Much of the difficulty of this site lies in its mixture of surfaces. Exposed strands offer backbone groups that want hydrogen-bonding partners, greasy and aromatic side chains want to be covered, and polar or charged groups between them lose water when a binder settles on top. A binder must satisfy all three at once, and the trials below follow a nanobody as its side chains are exchanged to that end. The structures and the outcomes alike are computed: they are what a structure prediction model expects, none has been measured, and real binding may differ.

The target is a bacterial toxin, possibly a single domain of it, with the sequence: MARFEYNSEKSKTNKERHGIDFDEARELWEGTHVIIPAKNVLGENRYAILGLVRKRVHMAIYTERGAGIRIISCHKADKRWVNLYEKSIKG

The starting nanobody, the first reference, is: QVQLQESGGGLVQAGGSLRLSCAASGHILSLSIMGWFRQAPGKEREFVGAIQWVVGSTSYADSVKDRFTISRDNAKNTVYLEMNNLKPEDTAVYYCAASRVYNKGYRRPSLYTYWGQGTQVTVSS

Modelled complex:
């Protein structure tokens, strides 16, 4: 099983601002989802995952850490990303 | 952006065992799922099994359940297909495949956008 990690204070802040913490965000990898490669940021590759949490499309940004995943942020996806998600999963 | 290469195919006697490898390179953390498919002459490409890349959950076709095992080597970015108690009907070209999309259609080849070249497995009686 892949290792998930995150900064606990960022997770709490994310919950306050967006209604979801990073433990809940792990659900994105369990259901129907699509992963979008992101550009390198300050020497690290970042990726986006689009998936469902509470039956609503959410987007999480993450990066690789060793053999695992570090979650950076998570929030409900805007209309542009919801449309991409819906098109991607119909294939 | 993602390249897949199978290895480990060959000739084996019925009842024997074989381990296939699928080495992935490129942007592998963009992957959601890797699958193994096989194709015998005159037949359609058939689902063998899959592993969800991040969470590690596995699923298998009924015909290979309890005989085949999929695992991932975290250090080598490699997925293995361990095949035990092989039968002549397991003879086929085996392909590894990968997708950035995971959904209920993971048993269908059309979900997968990255494919290896295939490796031949021949099981003699």
């Amino acid at each position: 099983m892949a290792r998930f990690e995150y900064n606990s204070e960022k997770s709490k802040t994310n919950k306050e601002r967006h209604g979801i913490d990073f433990d809940e965000a792990r659900e994105l990898w369990e259901g129907t989802h699509v992963i979008i490669p992101a550009k390198n940021v300050l020497g690290e590759n970042r990726y986006a995952i689009l998936g469902l949490v509470r039956k609503r499309v959410h987007m999480a940004i993450y990066t690789e850490r060793g053999a695992g995943i570090r979650i950076i942020s998570c929030h409900k996806a805007d209309k542009r990303w919801v449309n991409l998600y819906e098109k991607s999963i119909k294939g | 952006q993602v390249q897949l290469q199978e290895s480990g195919g060959g000739l084996v006697q019925a009842g024997g065992s074989l381990r296939l490898s699928c080495a992935a390179s490129g942007h592998i953390l963009s992957l959601s799922i890797m699958g193994w498919f096989r194709q015998a002459p005159g037949k359609e490409r058939e689902f063998v099994g899959a592993i969800q890349w991040v969470v590690g959950s596995t699923s298998y076709a009924d015909s290979v359940k309890d005989r085949f095992t999929i695992s991932r080597d975290n250090a080598k970015n490699t997925v293995y297909l361990e095949m035990n108690n092989l039968k002549p009907e397991d003879t086929a070209v085996y392909y590894c495949a990968a997708s950035r999309v995971y959904n209920k259609g993971y048993r269908r080849p059309s979900l997968y956008t990255y494919w290896g070249q295939g490796t031949q497995v021949t099981v003699s009686s």

Residues are numbered sequentially along each chain as shown. In the starting model, CDR3 lies along a target strand, where the binder's Arg100 and Tyr102 pair backbone to backbone with the target's Ile35 and His33. CDR1 sits near the target's Tyr47, Tyr62 and His33, and CDR2 lies over its Trp29.

Trial 1 makes two swaps, S32L in CDR1 and Y102S in CDR3, and is expected to hurt badly. In the reference, the binder's Ser32 hydrogen-bonds to the target's His33 and rests against it, while Tyr102 packs on the target's Gly31 and His33. The model no longer places the variant reliably, so its new contacts cannot be read. One swap adds bulk and the other removes an aromatic ring; either might be to blame.

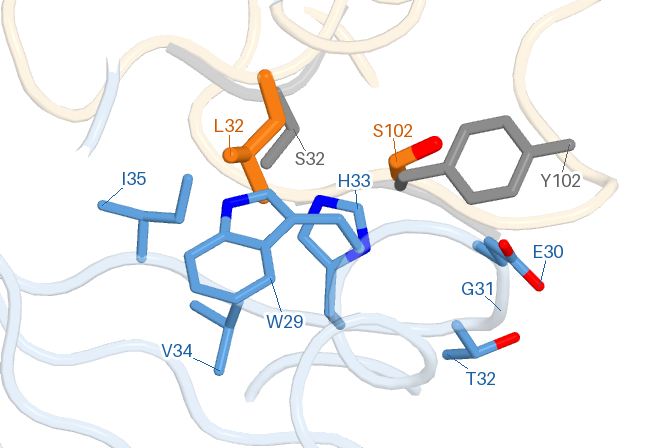
S32L and Y102S near the target's Trp29 to Ile35, with the old side chains gray, the new ones orange and the target's residues blue, the variant being laid onto the earlier design's pose. Throughout, dashed lines are the polar contacts of just the one model drawn; the text goes by what most predictions agree on, which may be fewer bonds.

Trial 2 pairs R100K with N103V, both in CDR3, and is expected to hurt. The reference's Arg100 packs on the target's Pro37 as well as pairing through its backbone with Ile35. Its Asn103 packs on the target's Thr32 and uses its side chain to hydrogen-bond to the backbone of Ile89. Valine cannot make that last bond, which may contribute, but the placement is uncertain and the two swaps are not separated.

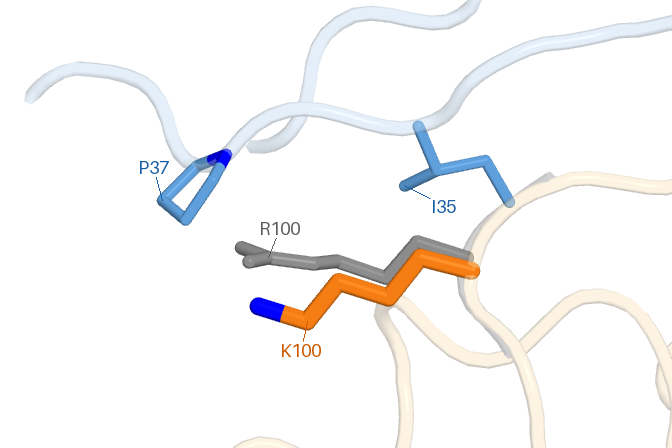
R100K beside the target's Ile35 and Pro37.

Trial 3 changes one CDR2 residue, Q52N, and is expected to help, so Asn52 joins the reference. Gln52 had little contact with the target's Trp29 and Glu30. The side chain of Asn52 hydrogen-bonds to the backbone of Trp29, perhaps because the shorter amide fits better there. Elsewhere, the binder's Val55 now also packs on the target's Glu30, and the side chain of framework Asn74 bonds to the backbone of Met1.

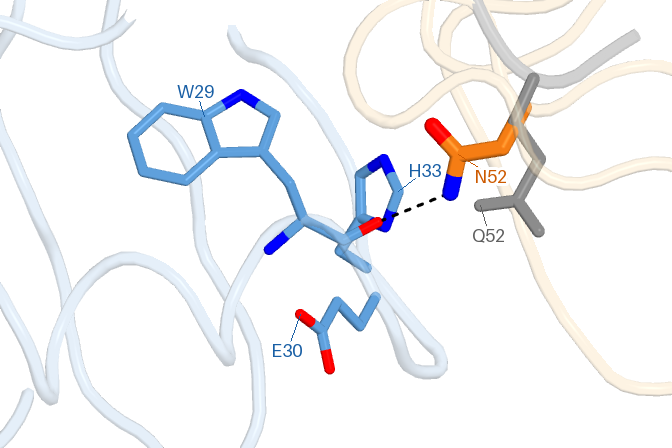
Q52N near the target's Trp29, Glu30 and His33.

Trial 4 tests Y102F in CDR3 and is expected to make little difference; the reference keeps Tyr102. The two side chains differ by a single hydroxyl. Phe102 still packs on the target's Gly31 and His33, and its backbone still pairs with that of His33. The ring appears to matter more here than the hydroxyl.

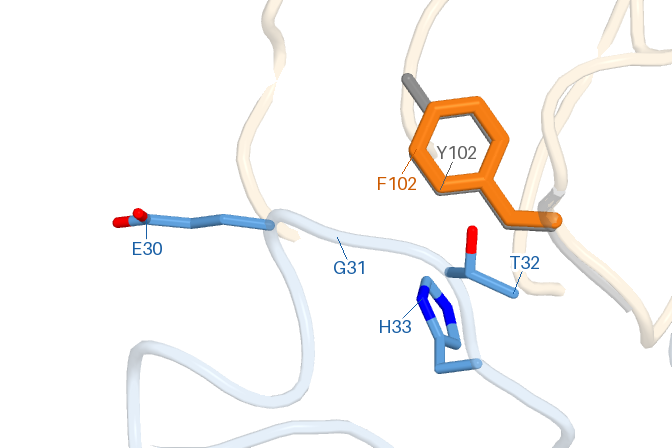
Y102F against the target's Glu30, Gly31, Thr32 and His33.

Trial 5 returns to CDR1 with S32D alone and is expected to hurt badly. Ser32 had been touching the target's His33 and sharing a hydrogen bond with it; with Asp32 the model loses its confident placement. Aspartate is larger than serine and carries a negative charge, and either property may be unwelcome in this spot. The reference is unchanged.

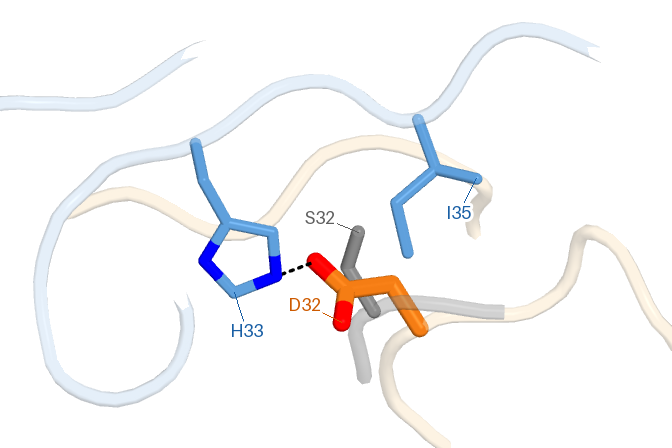
S32D near the target's His33 and Ile35.

Trial 6 combines S30Y in CDR1 with R100H in CDR3 and is expected to help; both swaps enter the reference. Ser30 had packed only on the target's Tyr47, whereas Tyr30 also covers Ile35, Ile36 and Pro37. His100 keeps the backbone pairing with Ile35 but gives up Arg100's side-chain hydrogen bond to that residue's backbone and its packing on Pro37. The binder's His27 gains a hydrogen bond to Tyr47, and its Leu29 now reaches Ile69. The added greasy contact may help, though the pair cannot be credited separately.

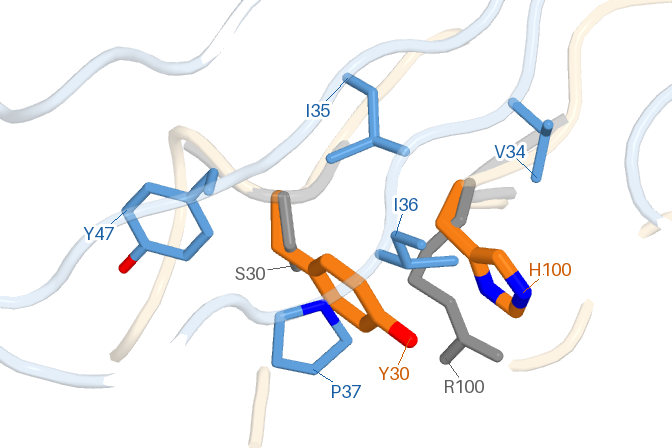
S30Y and R100H near the target's Val34, Ile35, Ile36, Pro37 and Tyr47.

Trial 7 brings together H27Y and S32R in CDR1 and V101I in CDR3, and is expected to hurt badly. His27 had bonded to the target's Tyr47, Ser32 to its His33, and Val101 had packed on Val34 and Ser88. None of the replacements can be placed with confidence. Arg32 is a natural suspect, being long and charged where aspartate also fared badly, but the other two swaps are not cleared.

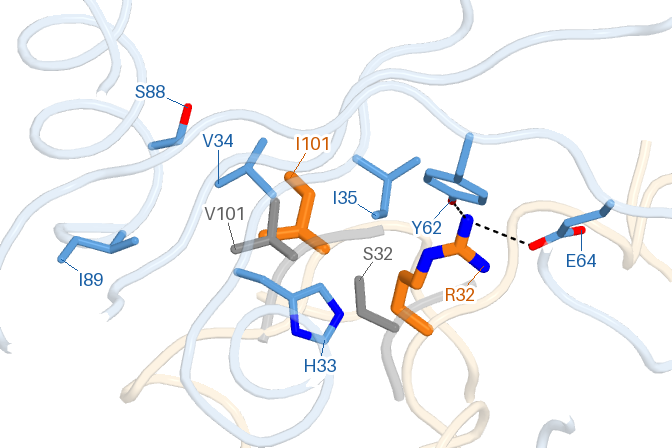
S32R and V101I among the target's His33, Val34, Ile35, Tyr62, Glu64, Ser88 and Ile89.

Trial 8 joins Y30W and L31G in CDR1 to Y102R in CDR3 and is expected to hurt badly. The reference's Tyr30 lies across the target's Ile35, Ile36, Pro37 and Tyr47; Leu31 makes only slight contact with Ile35; Tyr102 rests on Gly31 and His33. The variant has no dependable pose. Arg102 replaces an aromatic ring with a flexible charged chain, a plausible cause, though not an isolated one.

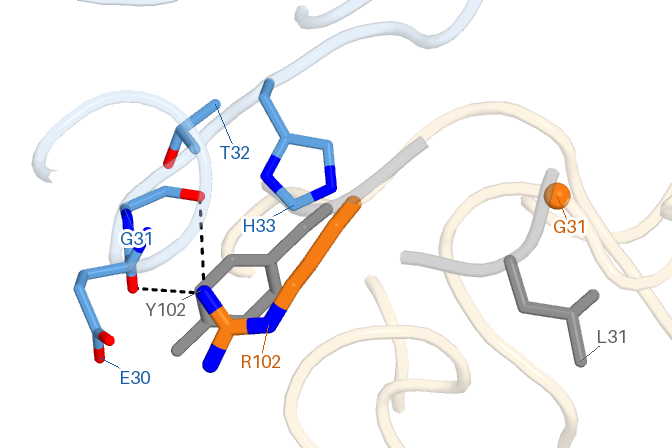
L31G and Y102R near the target's Glu30, Gly31, Thr32 and His33.

Trial 9 makes the single CDR1 swap L29F and is expected to help, so Phe29 becomes part of the reference. Leu29 packed on the target's Tyr47, Glu64 and Ile69. Phe29 keeps those contacts and extends to Ala67 and Gly68, while its backbone still hydrogen-bonds to Tyr62. The binder's His27 loses its bond to Tyr47. The larger ring's wider coverage probably outweighs that loss.

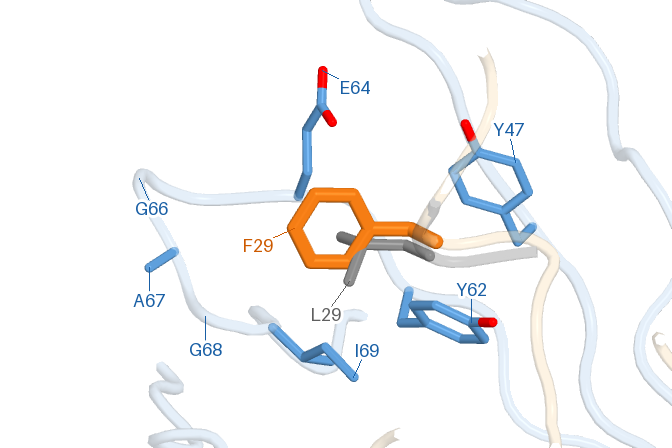
L29F over the target's Tyr47, Tyr62, Glu64, Gly66, Ala67, Gly68 and Ile69.

Trial 10 restores leucine with F29L and adds S32Y, both in CDR1, and is expected to hurt badly. Undoing Phe29 gives up a swap that helped on its own, yet leucine at 29 was tolerated in earlier references. Tyr32, much bulkier than the serine that touched the target's His33, is therefore the likelier source of so large a drop. With no trustworthy pose, this stays an inference.

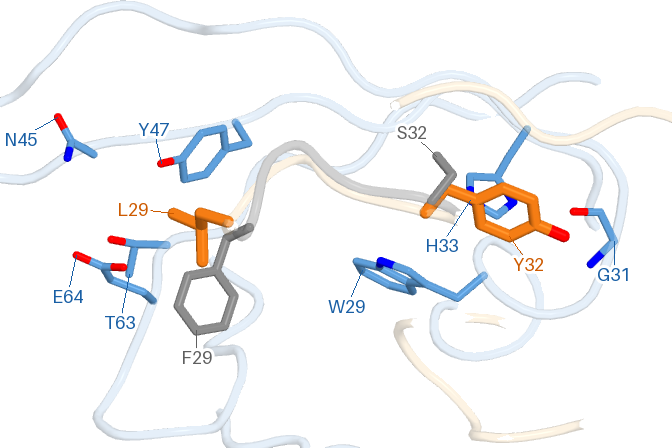
F29L and S32Y near the target's Trp29, Gly31, His33, Asn45, Tyr47, Thr63 and Glu64, the variant being laid onto the earlier design's pose.

Trial 11 changes three CDR3 residues, H100F, Y102E and R108S, and is expected to hurt badly. His100 pairs through its backbone with the target's Ile35, Tyr102 packs on Gly31 and His33, and Arg108 only grazes Gly91. The model finds no reliable arrangement for the replacements. Glu102 trades an aromatic ring for a negative charge, which may be costly, but three swaps at once leave the cause open.

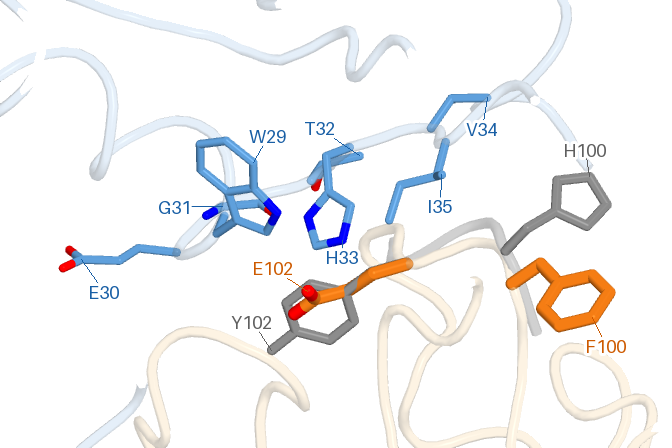
H100F and Y102E near the target's Trp29 to Ile35.

Trial 12 also makes three CDR3 swaps, H100Y, Y102T and N103W, and is expected to hurt badly. Besides the contacts of His100 and Tyr102, the reference has Asn103 packing on the target's Ile89 and hydrogen-bonding through its side chain to that residue's backbone. The variant's pose is unreliable. Thr102 lacks a ring and Trp103 is far larger than asparagine; either could contribute.

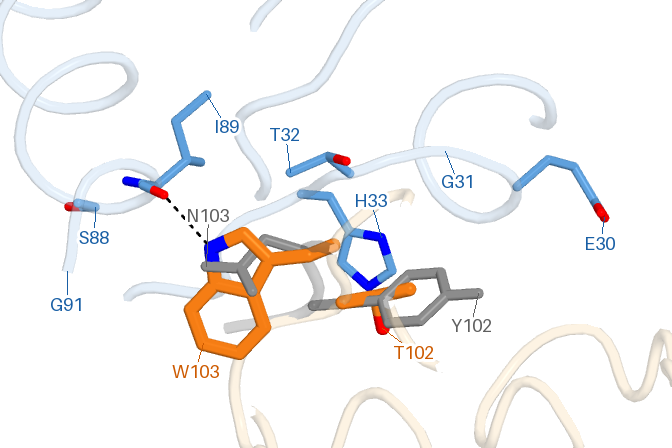
Y102T and N103W near the target's Glu30, Gly31, Thr32, His33, Ser88, Ile89 and Gly91.

Trial 13 tests S32V alone in CDR1 and is expected to hurt badly. Valine is uncharged and only modestly larger than serine, but it cannot hydrogen-bond to the target's His33 as Ser32 does. The confident pose disappears again. Charge cannot be the explanation this time; extra bulk at a tight position is one that also fits aspartate.

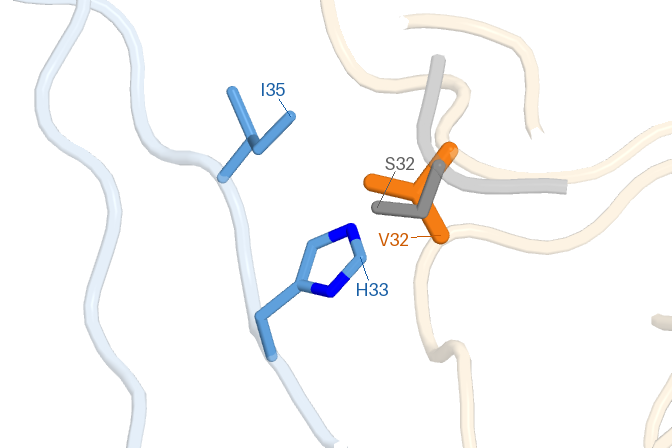
S32V near the target's His33 and Ile35.

Trial 14 repeats Y102F in CDR3, now on a reference carrying Phe29, Tyr30 and His100, and is expected to leave the design about as good as before. Packing on the target's Gly31 and His33 and the backbone pairing with His33 all persist. The hydroxyl again seems dispensable, and Tyr102 stays.

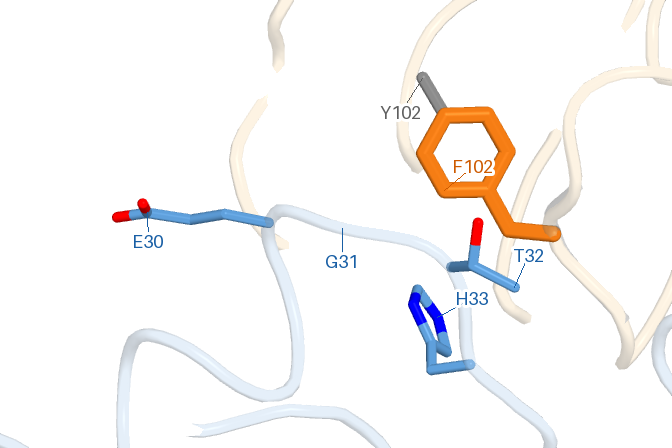
Y102F, on the later reference, beside the target's Glu30, Gly31, Thr32 and His33.

Trial 15 puts a larger side chain in CDR2 with V55F and is expected to change little. Val55 packs on the target's Trp29 and Glu30. Phe55 keeps Glu30 but exchanges Trp29 for Met1. One greasy contact replaces another, which may be why the added size brings no clear gain; the reference retains valine.

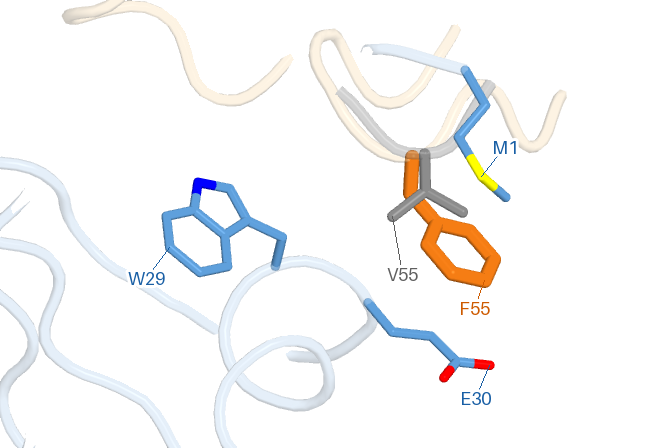
V55F near the target's Met1, Trp29 and Glu30.

Trial 16 makes three adjacent CDR1 swaps, Y30S, L31I and S32A, and is expected to help; all three enter the reference. Ser30 keeps only the packing on the target's Tyr47, giving up Ile35, Ile36 and Pro37. Ile31, like Leu31, makes slight contact with Ile35. Ala32 still rests on His33 but loses the hydrogen bond. The contacts alone do not explain a gain. Alanine's small size suits position 32, but the three swaps cannot be credited apart.

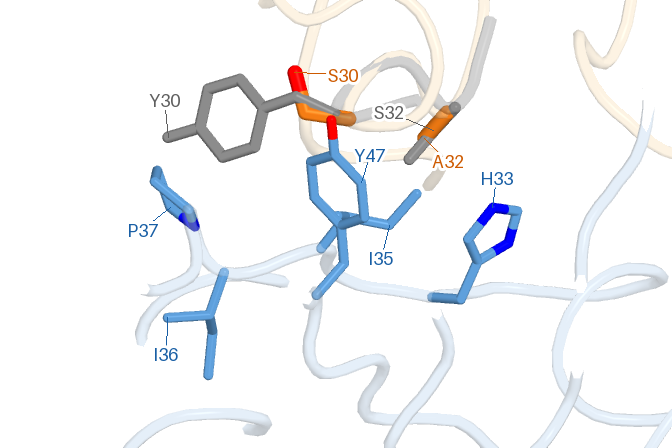
Y30S and S32A near the target's His33, Ile35, Ile36, Pro37 and Tyr47.

Trial 17 combines V54R in CDR2 with Y102W in CDR3 and is expected to hurt badly. Most contacts survive: Arg54 still packs on the target's Phe4 and Trp29, and Trp102 keeps Gly31 and His33 while adding Glu30. What disappears is residue 54's backbone pairing with Ala2. That loss may matter, but it hardly accounts for so large a drop, and the swaps are not separated.

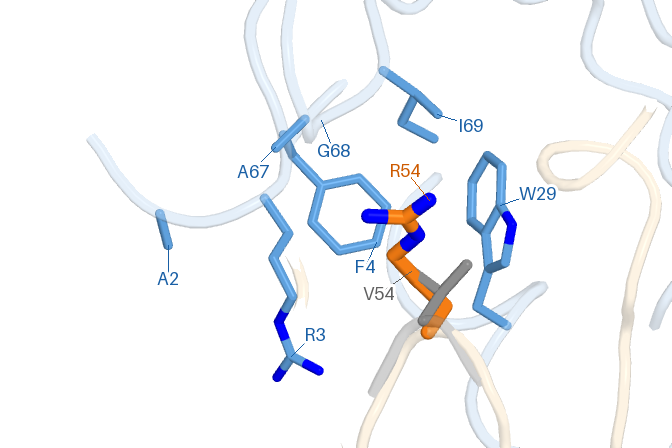
V54R among the target's Ala2, Arg3, Phe4, Trp29, Ala67, Gly68 and Ile69.

Trial 18 pairs F29Y in CDR1 with V54L in CDR2 and is expected to make little difference. Tyr29 keeps all of Phe29's contacts and adds side-chain hydrogen bonds to the backbone of the target's Gly66 and Ala67. Leu54 adds packing on Arg3 and Ile69, but its backbone now bonds to Arg3 instead of pairing with Ala2. The binder's Arg72 also comes close to Arg3, and this meeting of like charges may offset some of the gains. The reference stands.

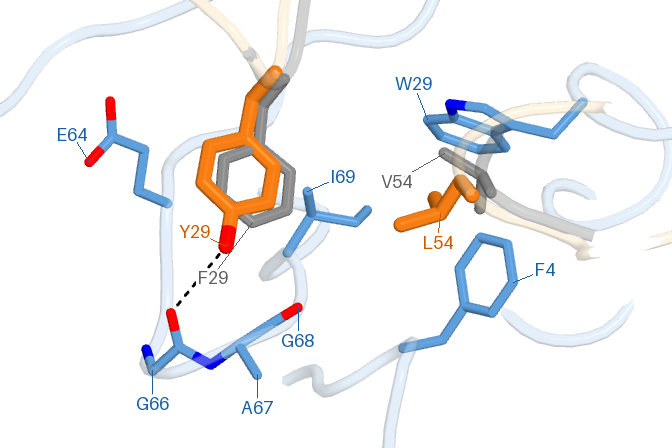
F29Y and V54L near the target's Phe4, Trp29, Glu64, Gly66, Ala67, Gly68 and Ile69.

Trial 19 tries Y102F once more, on the reference with Ser30, Ile31 and Ala32, and is expected to make no real difference. The ring's packing on the target's Gly31 and His33 is retained, as is the backbone pairing with His33. The result matches both earlier tests of this swap.

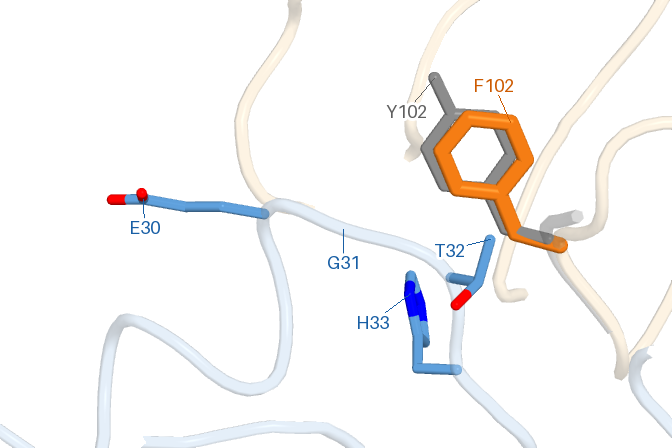
Y102F, on the reference with Ala32, near the target's Glu30, Gly31, Thr32 and His33.

The reference left by trial 16 is therefore the final design. It differs from the start by L29F, L31I, S32A, Q52N and R100H, and is predicted to be far better, with a confidently modelled interface. Its sequence is: QVQLQESGGGLVQAGGSLRLSCAASGHIFSIAIMGWFRQAPGKEREFVGAINWVVGSTSYADSVKDRFTISRDNAKNTVYLEMNNLKPEDTAVYYCAASHVYNKGYRRPSLYTYWGQGTQVTVSS

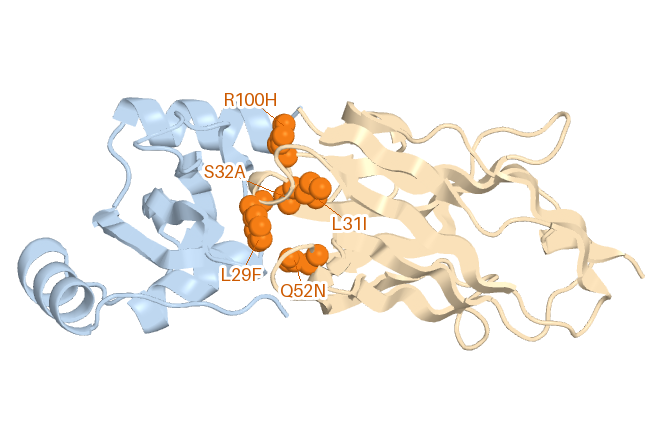
The whole final complex, with the target pale blue, the binder pale orange and the side chains that differ from the start shown as orange spheres.

Taken together, the predictions favor a binder that keeps CDR3 paired along the target's strand and fits its side chains closely around it. Position 102 wants an aromatic ring: phenylalanine matches tyrosine in three tests, while serine, arginine, glutamate and threonine appear only in combinations that fare badly. Tryptophan does too, so a larger ring is not a safe substitute. Position 32, facing the target's His33, wants a very small side chain. Aspartate and valine each hurt badly alone, larger residues fail in company, and alanine is accepted within a helpful trio, so the serine's hydrogen bond seems unnecessary.

Position 29 favors a broad aromatic side chain over the target's Tyr47 and the stretch from Ala67 to Ile69; phenylalanine improves on leucine, and tyrosine is tolerated alongside V54L. At position 52, a short amide that can reach the backbone of the target's Trp29 is preferred to a longer one. Position 55 accepts either valine or phenylalanine. Position 54 suits a greasy residue, with arginine doubtful because it was tested only beside Y102W.

Other lessons are weaker. Asparagine at 103 is worth keeping for its bond to the backbone of the target's Ile89, since both replacements occur in failing combinations. Histidine at 100 belongs to a helpful pair, but its own share is unknown. Position 30 gives no clear rule, as tyrosine arrives in one helpful combination and leaves in another. Above all, the predictions advise against bulk or charge at position 32 and against losing the ring at 102.